# Designing an antibody Fv against a Chloroflexota SLH domain-containing protein

Target, an SLH domain-containing protein from a Chloroflexota bacterium: MSRSVALGAILPPLTGTIFSPYAGITRVDMAYYMARAYAVATGSEAAISSGPPEGWEDISLLTQQQQDDVNRICGLGVTNGATSTTFSPYLDVSKEHMSLFLARLMRSTGN

Starting Fv, numbered sequentially along each chain: VH: QVQLVQSGAEVKKPGSSVKVSCKASGYTFTILIVHWVRQAPGQGLEWIGYIDRSEGKIEYNQKFKDKATITADESTNTAYMELSSLRSEDTAVYYCARIGIKSSYWGQGTLVTVSS VL: DIQMTQSPSTLSASVGDRVTITCSASSSEIYPHWYQQKPGKAPKLLIYTTSRLASGVPARFSGSGSGTEFTLTISSLQPDDFATYYCHQISENSVTFGQGTKVEVK

Here is the predicted structure of the unmutated complex.
């Protein structure tokens, strides 16, 4: 079974319009779901990247798990942050951006 | 280099108010989250509250909810804290700070003295 | 609110001593930061996220701990290290400093 099929099975709520309770998923919520999906698909958690030299400006009030998940998905190349120093954790992720992030996540899990 | 520059020392009478400003210098730096912290003479650090412009949220220490009002002006990259109904117990150095994950930047402090 | 309780309140030490300061949190899943403050100056970040050294901080400083118990250690006290130290935590609804530990000349 390809990793793209496994990720699709794990993440259907994030990719479907049928799951309207996930409408307005924030970027930090996206980070949580993507990090979990990566761990299930690969059998291990993604590494926590160091992020920007002074850290992301706008995630210090998040829980440590949320901060770690932001850095995990950034390290995987799922997203590059909103700017070179900000993540924008509370912005909603569009359906189009969700599809892009999922495609990048799938590439990060496999060959 | 990032610097936080606060307004100067104030001497106030009981019952009055004071507004302390905190401006970031550095043409590429925008303050998103600003904390206010006070330190009474000979005492420890006491958190007053923060403004988080990325979420549009202001949070206060319950002790200061009726004392302090925190605001910000995006166009000038300046945060403000107003203290109302000043009493002698409000005499302290008041700091603004950008408290990040790997780094923090603190203003130089503003001494507010409340005396008759 | 999450309380951070430091011990001791004051510590007398000599240059070369190993200094240990403790911080107890009222809740678990806390990753405290440590600040140094000298008289008349704003606090300076020493340790972030329990154990990581901030940029430019000498290696004689270290942080450790888990759960609710945390320590700041200065392996060999230097003259520049006489100061007050605070543990500190941030969360969305609670930002707390410990009461401080003054490290002074013996």
């Amino acid at each position: 079974m390809s990793r793209s099929v496994a990720l699709g099975a794990i993440l259907p709520p994030l990719t479907g319009t049928i799951f309207s309770p996930y409408a307005g998923i924030t970027r930090v919520d996206m980070a949580y779901y993507m990090a979990r999906a990566y761990a299930v698909a690969t059998g291990s958690e993604a590494a926590i990247s160091s992020g920007p030299p002074e850290g992301w400006e706008d995630i210090s009030l998040l829980t440590q798990q949320q901060q770690d998940d932001v850095n995990r998905i950034c390290g995987l190349g799922v997203t590059n942050g909103a700017t070179s120093t900000t993540f924008s954790p509370y912005l909603d992720v569009s359906k189009e951006h969700m599809s892009l992030f999922l495609a990048r996540l799938m590439r990060s899990t496999g060959n | 280099q990032v610097q936080l520059v606060q307004s100067g020392a104030e001497v106030k009478k009981p019952g009055s108010s004071v507004k302390v400003s905190c401006k970031a210098s550095g043409y590429t730096f925008t303050i998103l989250i600003v904390h206010w912290v006070r330190q009474a003479p000979g005492q420890g650090l006491e958190w007053i509250g923060y403004i988080d412009r990325s979420e549009g949220k202001i949070e206060y220490n319950q002790k200061f909810k009726d004392k302090a009002t925190i605001t910000a002006d995006e166009s000038t990259n300046t945060a403000y804290m107003e203290l109302s109904s000043l009493r002698s117990e409000d005499t302290a150095v008041y700091y603004c700070a950008r408290i990040g994950i790997k780094s923090s930047y603190w203003g130089q402090g503003t001494l507010v003295t409340v005396s008759s | 609110d999450i309380q951070m309780t430091q011990s001791p309140s004051t510590l007398s030490a000599s240059v070369g001593d190993r200094v240990t300061i403790t911080c107890s949190a009222s809740s678990s899943e806390i990753y405290p930061h440590w600040y140094q403050q000298k008289p008349g100056k704003a606090p300076k970040l020493l340790i972030y996220t329990t154990s990581r050294l901030a940029s430019g901080v000498p290696a004689r400083f270290s942080g450790s701990g888990s759960g609710t118990e945390f320590t700041l250690t200065i392996s060999s006290l230097q003259p520049d290290d006489f100061a007050t130290y605070y543990c500190h935590q941030i969360s969305e609804n609670s930002v707390t400093f410990g009461q401080g530990t003054k490290v002074e000349v013996k």

All structures and binding outcomes here are predictions, and none has been measured.

## 1. VL Thr49 and Ser91

Asparagine in place of VL Thr49 and glutamate in place of VL Ser91 give a large predicted loss against the starting baseline. The original residues only graze target Gln64 and Leu61, respectively, and the variant has no reliable pose. A charge beside that leucine may be unwelcome.

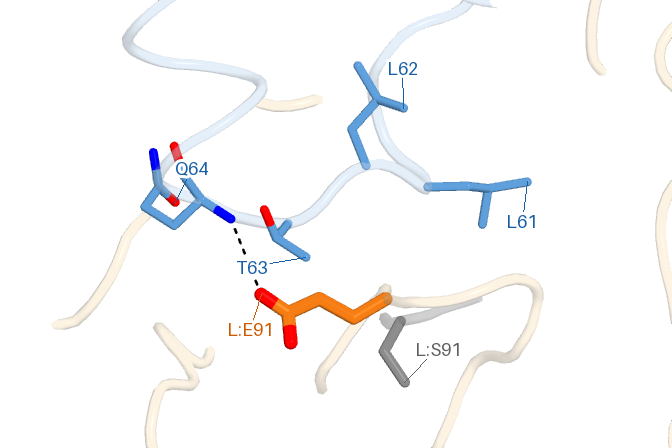
Glutamate in place of VL Ser91 near target Leu61 to Gln64, with the old side chain gray, the new one orange and the target blue. The close-ups each come from a single predicted structure, whose polar contacts are dashed; the description keeps to bonds found in a majority of the models.

## 2. VH Ile99 and Ser103

With phenylalanine in place of VH Ile99 and threonine in place of VH Ser103, the design ranks lower. In the baseline, these CDR-H3 residues hydrogen-bond to target Ser60 and Glu54, the first through its backbone. Both bonds remain chemically possible, so the contacts do not explain why the pose becomes uncertain.

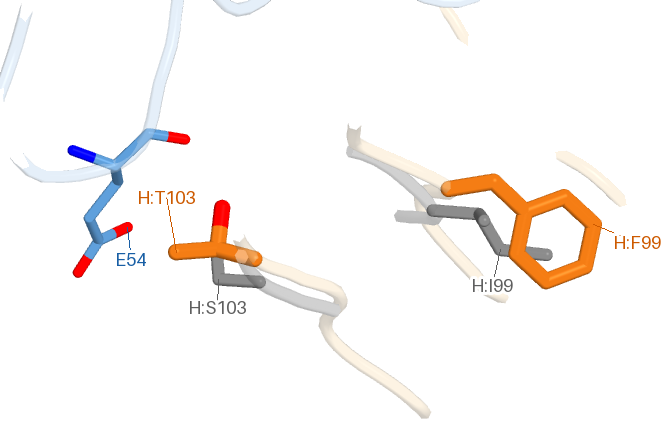
Phenylalanine at VH 99 and threonine at VH 103, overlaid on the baseline pose with target Glu54.

## 3. VH Leu32, Asp52 and Ile101

Isoleucine in place of both VH Leu32 and Asp52, with methionine in place of VH Ile101, ranks about level. Position 32 still rests on target Asp58, and 52 adds target Tyr90 to its Leu61 contact. Met101 keeps target Ile59 but trades Ser60 for Gly55. The packing shifts with no net benefit, and the baseline stays.

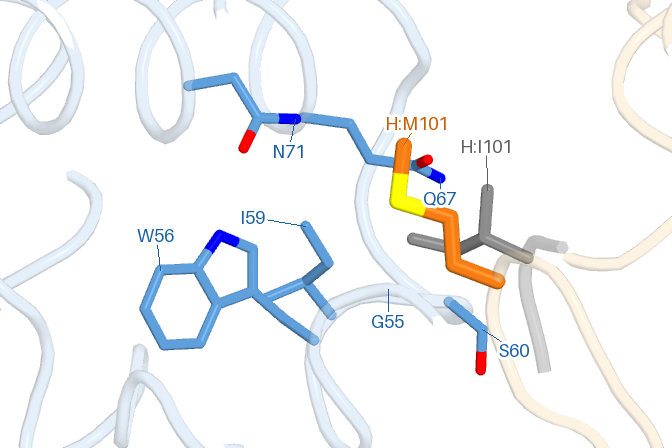
Methionine in place of VH Ile101, with target Gly55, Trp56, Ile59 and Ser60.

## 4. VH Ser54 and Lys102

Asparagine in place of VH Ser54 and phenylalanine in place of VH Lys102 are inferior by the score. No dependable pose emerges. Ser54 is peripheral, but Lys102 hydrogen-bonds to the backbone of target Ser50 and lies against Glu54 and Gly55. An uncharged ring probably suits that acidic loop less well.

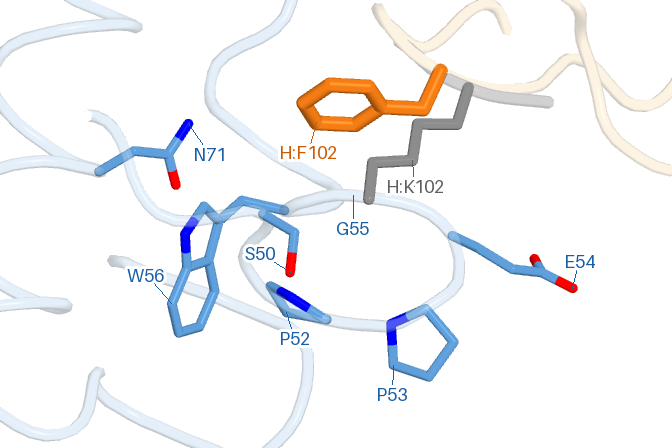
Phenylalanine in place of VH Lys102, overlaid on the baseline pose beside target Ser50 to Trp56.

## 5. VH Ser103 and Tyr105

Alanine in place of VH Ser103 and phenylalanine in place of VH Tyr105 bring a large predicted loss. Both original residues hydrogen-bond to target Glu54, and both substitutions remove a hydroxyl. The pose is unresolved, perhaps because that carboxylate now faces nonpolar groups.

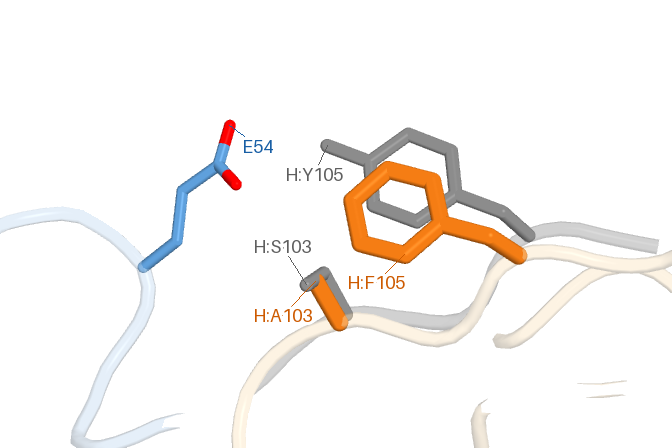
Alanine at VH 103 and phenylalanine at VH 105, with target Glu54.

## 6. VH Tyr50 and Ile99

The design with tryptophan in place of VH Tyr50 and tyrosine in place of VH Ile99 ranks far lower. Tyr50 normally sits against target Leu61, while the backbone at 99 bonds to target Ser60. The variant cannot be placed reliably, and the larger rings may crowd this part of the site.

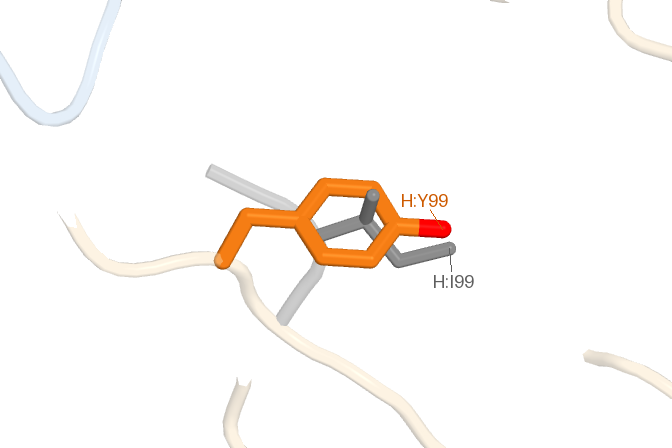
Tyrosine in place of VH Ile99, overlaid on the baseline pose, with no target residue near enough to draw.

## 7. VH His35 and Tyr105

Isoleucine in place of VH His35, with phenylalanine in place of VH Tyr105, is far inferior by the score. His35 only brushes target Leu61, and Phe105 again lacks the hydroxyl that bonds to target Glu54. With no trustworthy pose, suspicion falls on the repeated phenylalanine, though it is never tested alone.

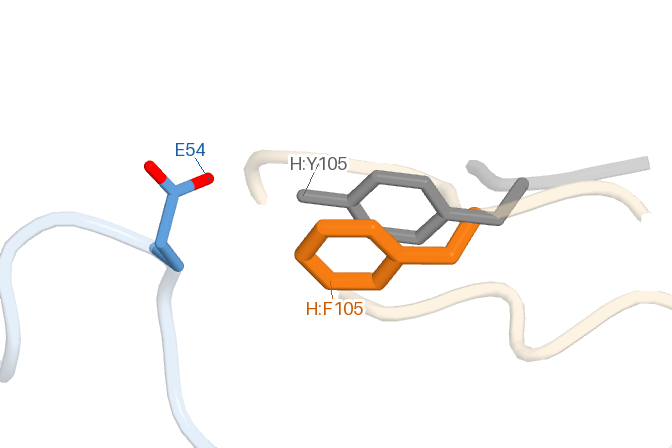
Phenylalanine in place of VH Tyr105, with target Glu54.

## 8. VH Ile33, VH Arg98 and VL Tyr31

A large predicted loss follows from valine in place of VH Ile33 and leucine in place of both VH Arg98 and VL Tyr31. In the baseline, Arg98 forms a salt bridge with target Glu57, Ile33 contacts target Asp58 and Leu61, and Tyr31 meets target Gln64. Losing the charge or shrinking either packing residue could account for the unsettled pose.

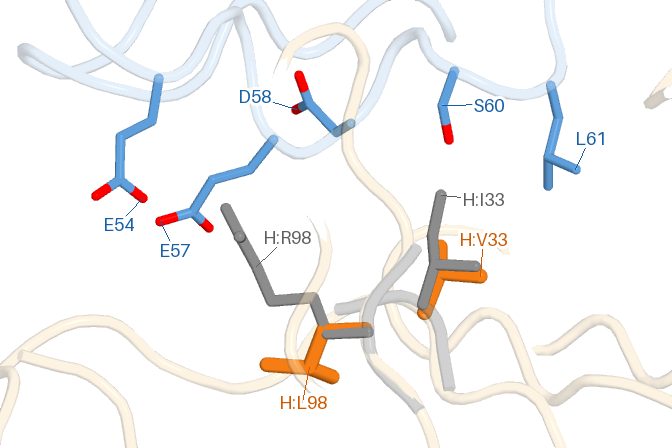
Valine at VH 33 and leucine at VH 98, overlaid on the baseline pose with target Glu57, Asp58 and Leu61.

## 9. VH Glu55 and VL Thr49

Leucine in place of both VH Glu55 and VL Thr49 ranks far lower. Glu55 lies against target Tyr90, and Thr49 skims target Gln64. The variant yields no firm pose, and these modest contacts do not explain the size of the drop.

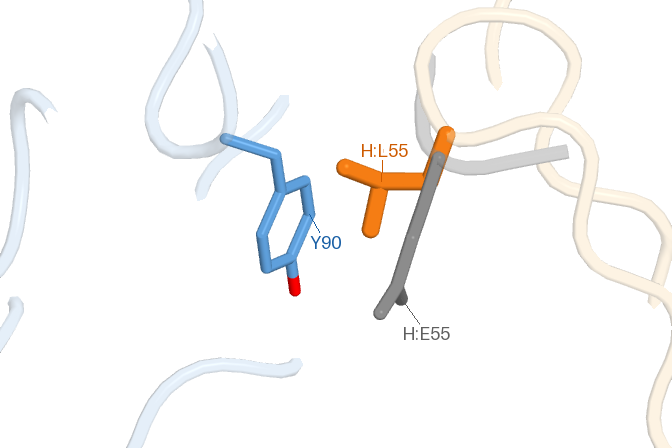
Leucine in place of VH Glu55, overlaid on the baseline pose with target Tyr90.

## 10. VH Phe29, Glu55 and Tyr105

Tyrosine in place of both VH Phe29 and Glu55, with aspartate in place of VH Tyr105, gives a predicted gain and becomes the baseline. Position 29 goes from grazing target Glu57 to packing and hydrogen-bonding with it, plausibly through the added hydroxyl. Tyr55 keeps the contact with target Tyr90. Asp105 has no stable target contact, so the old bond to target Glu54 is dispensable in this combination.

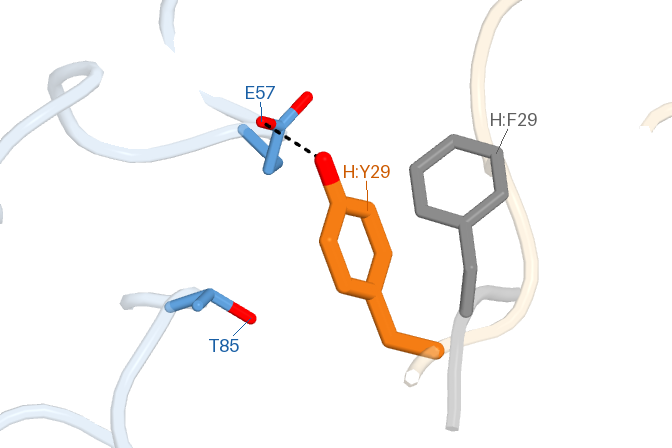
Tyrosine in place of VH Phe29, with target Glu57 and Thr85.

## 11. VH Ser54 and VL Tyr31

Arginine in place of VH Ser54 and glycine in place of VL Tyr31 are far inferior by the score. Ser54 only just reaches target Asp58, whereas Tyr31 leans on Gln64 in a target helix. Removing that ring or adding arginine's bulk may be why no clear pose remains.

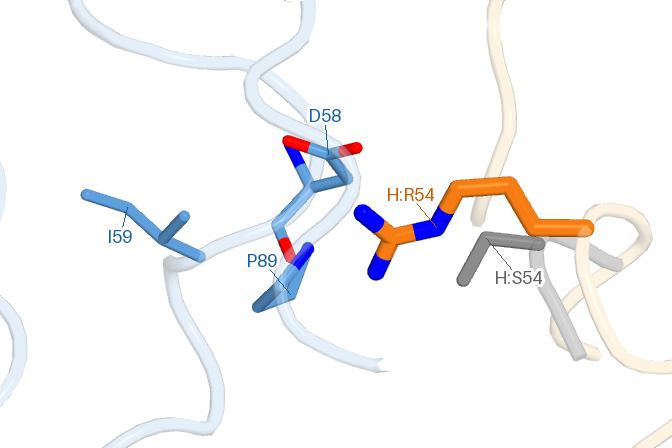
Arginine in place of VH Ser54, overlaid on the baseline pose with target Asp58, Ile59 and Pro89.

## 12. VH Ile101 and VL Glu29

With threonine in place of VH Ile101 and aspartate in place of VL Glu29, the design ranks higher, and both carry forward. Thr101 gives up target Gly55, keeps Ile59 and Ser60, and hydrogen-bonds to the Trp56 backbone through both its main chain and its hydroxyl. A small polar residue seems well matched to this exposed backbone.

VH Lys102 gains a bond to the backbone of target Pro52, while VH Ser103 loses its bond to target Glu54. VL 29 makes no lasting contact before or after.

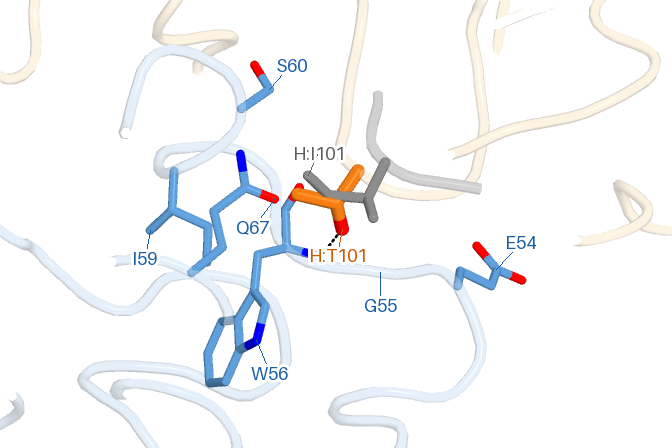
Threonine in place of VH Ile101, with target Gly55, Trp56, Ile59 and Ser60.

## 13. VH Tyr29 and VL Ile90

Phenylalanine in place of VH Tyr29 and aspartate in place of VL Ile90 produce a large predicted loss. The first removes the hydroxyl that bonds to target Glu57, and the second puts a charge where isoleucine covers target Leu61. Either could explain the lack of a credible pose.

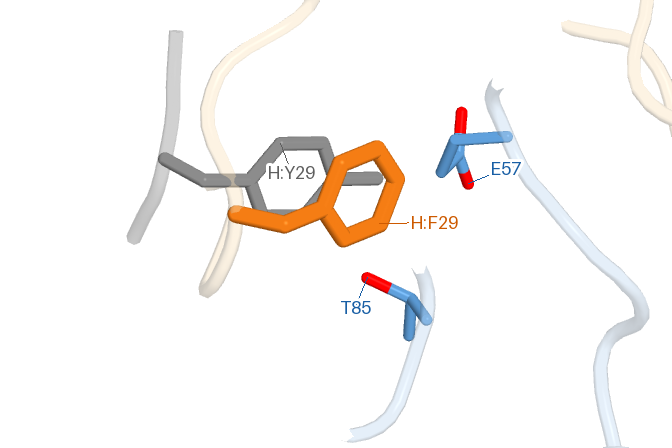
Phenylalanine in place of VH Tyr29, overlaid on the baseline pose with target Glu57 and Thr85.

## 14. VH Ser103 and VL Ile30

Threonine in place of VH Ser103 and tyrosine in place of VL Ile30 are superior by the score, setting a new baseline. Position 103 still only grazes target Glu54. Tyr30, however, reaches target Leu62 and Thr63, where isoleucine had no steady contact.

The ring may draw CDR-L1 toward the target helix: VL Asp29 now pairs backbones with Gln64, and VL Tyr31 hydrogen-bonds to Asp68. VH Thr101 gains packing against target Trp56, while VH Leu32 and Asp52 lose theirs with target Asp58 and Leu61.

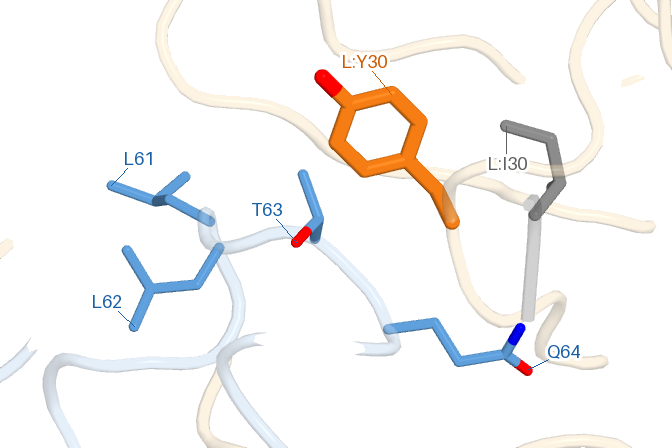
Tyrosine in place of VL Ile30 beside target Leu61 to Gln64, with the previous binder overlaid on the new pose.

## 15. VL Ile90 and Ser91

Threonine in place of VL Ile90, with tryptophan in place of VL Ser91, ranks far lower. Position 90 still contacts target Ser60 and Leu61, and 91 still hardly reaches Leu61. Neighboring VL Glu92 loses its hydrogen bond to target Tyr90. Less nonpolar cover on the leucine may contribute, but the contacts only partly explain so large a drop.

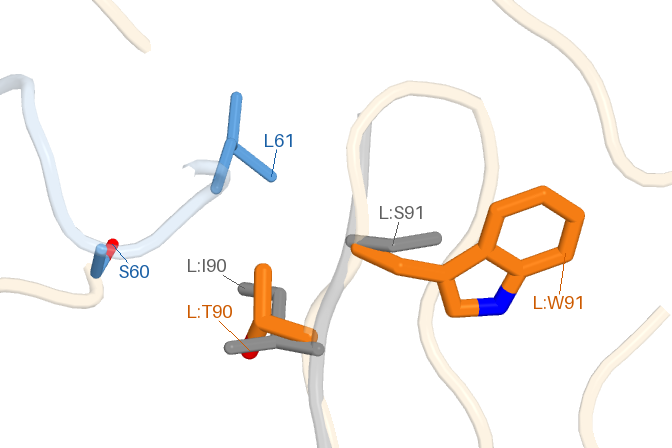
Threonine at VL 90 and tryptophan at VL 91, with target Ser60 and Leu61.

## 16. VH Leu32 and VL Tyr31

Phenylalanine in place of VH Leu32 and lysine in place of VL Tyr31 lead to a predicted loss. Phe32 makes fuller contact with target Thr86. Lys31 keeps target Gln64 but forfeits tyrosine's packing and hydrogen bond with Asp68, despite its complementary charge. Ring shape appears to matter more than charge here.

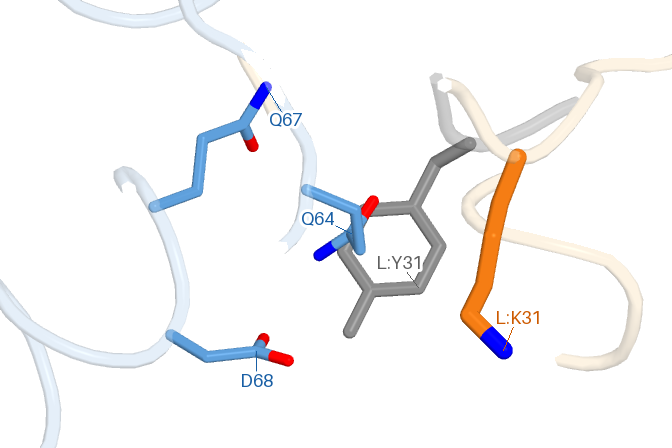
Lysine in place of VL Tyr31, with target Gln64, Gln67 and Asp68.

## 17. VH Ile99 and VL Ile90

Phenylalanine in place of VH Ile99 and methionine in place of VL Ile90 give a predicted gain, and the baseline adopts both. Phe99 retains the backbone bond to target Ser60, and Met90 still packs with target Ser60 and Leu61. The backbones of VL Ser28 and Tyr30 gain hydrogen bonds to target Gln64, perhaps because flexible methionine lets VL settle closer. Both substitutions from design 2 are now present, so their effect seems to depend on context.

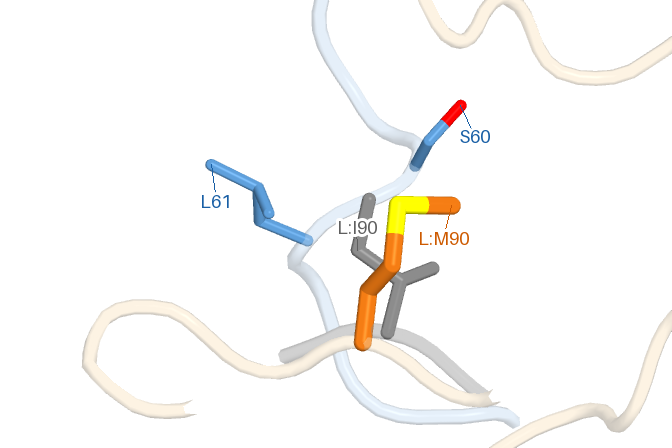
Methionine in place of VL Ile90, with target Ser60 and Leu61.

## 18. VH Thr30 and Ser54

Alanine in place of both VH Thr30 and Ser54 leaves the score essentially unchanged. Neither position holds a steady target contact before or after. VH Tyr55 picks up packing with target Leu91, but the baseline stands.

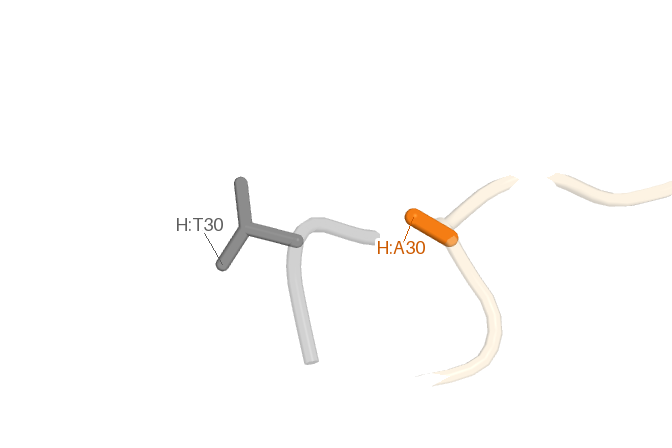
Alanine in place of VH Thr30, with the previous binder overlaid on the new pose and no target residue near enough to draw.

## What the target wants from a binder

Design 17 is the best overall, ranking far higher than the start with a confidently predicted interface. It carries VH Tyr29, Tyr55, Phe99, Thr101, Thr103 and Asp105, plus VL Asp29, Tyr30 and Met90.

Final sequence: VH: QVQLVQSGAEVKKPGSSVKVSCKASGYTYTILIVHWVRQAPGQGLEWIGYIDRSYGKIEYNQKFKDKATITADESTNTAYMELSSLRSEDTAVYYCARFGTKTSDWGQGTLVTVSS VL: DIQMTQSPSTLSASVGDRVTITCSASSSDYYPHWYQQKPGKAPKLLIYTTSRLASGVPARFSGSGSGTEFTLTISSLQPDDFATYYCHQMSENSVTFGQGTKVEVK

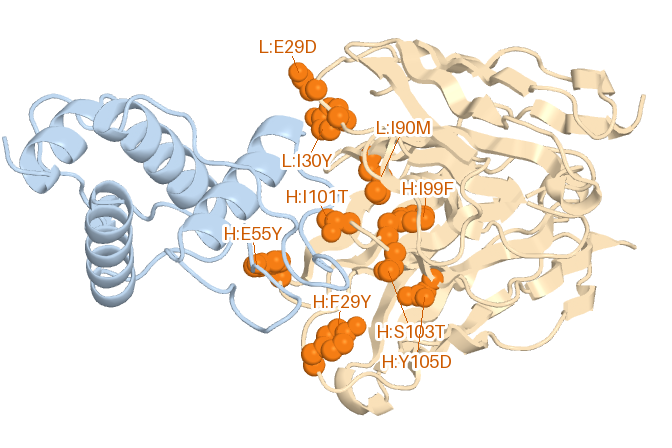
The final complex, with the target pale blue, the binder pale orange and side chains that differ from the start as orange spheres.

Every design combines substitutions, so preferences at single positions are inferred. Along the target loop from Ser50 to Ser60, the predictions favor hydrogen-bond donors. VH Thr101 bonds to the Trp56 backbone, VH Lys102 to the Ser50 and Pro52 backbones, and VH Tyr29 to Glu57. The main chain of VH 99 to 101 holds target Ser60.

Around target Leu61, they favor nonpolar packing from VH Tyr50 and VL Met90, with VL Glu92 pairing backbone to backbone. Target Tyr90 is shared by VL Glu92 and VH Tyr55, and VH Ile33 covers target Asp58. Toward the helix, tyrosines are preferred: VL Tyr30 lies on target Leu62 and Thr63, and VL Tyr31 spans target Gln64, Gln67 and Asp68, while the CDR-L1 backbone bonds to Gln64.

The predictions argue against replacing VL Tyr31, putting short polar residues at VL 90, or enlarging VL Ser91 or VH Ser54. They also counsel caution in changing VL Thr49, VH Arg98 or VH Lys102, and in placing phenylalanine at VH 105 beside target Glu54.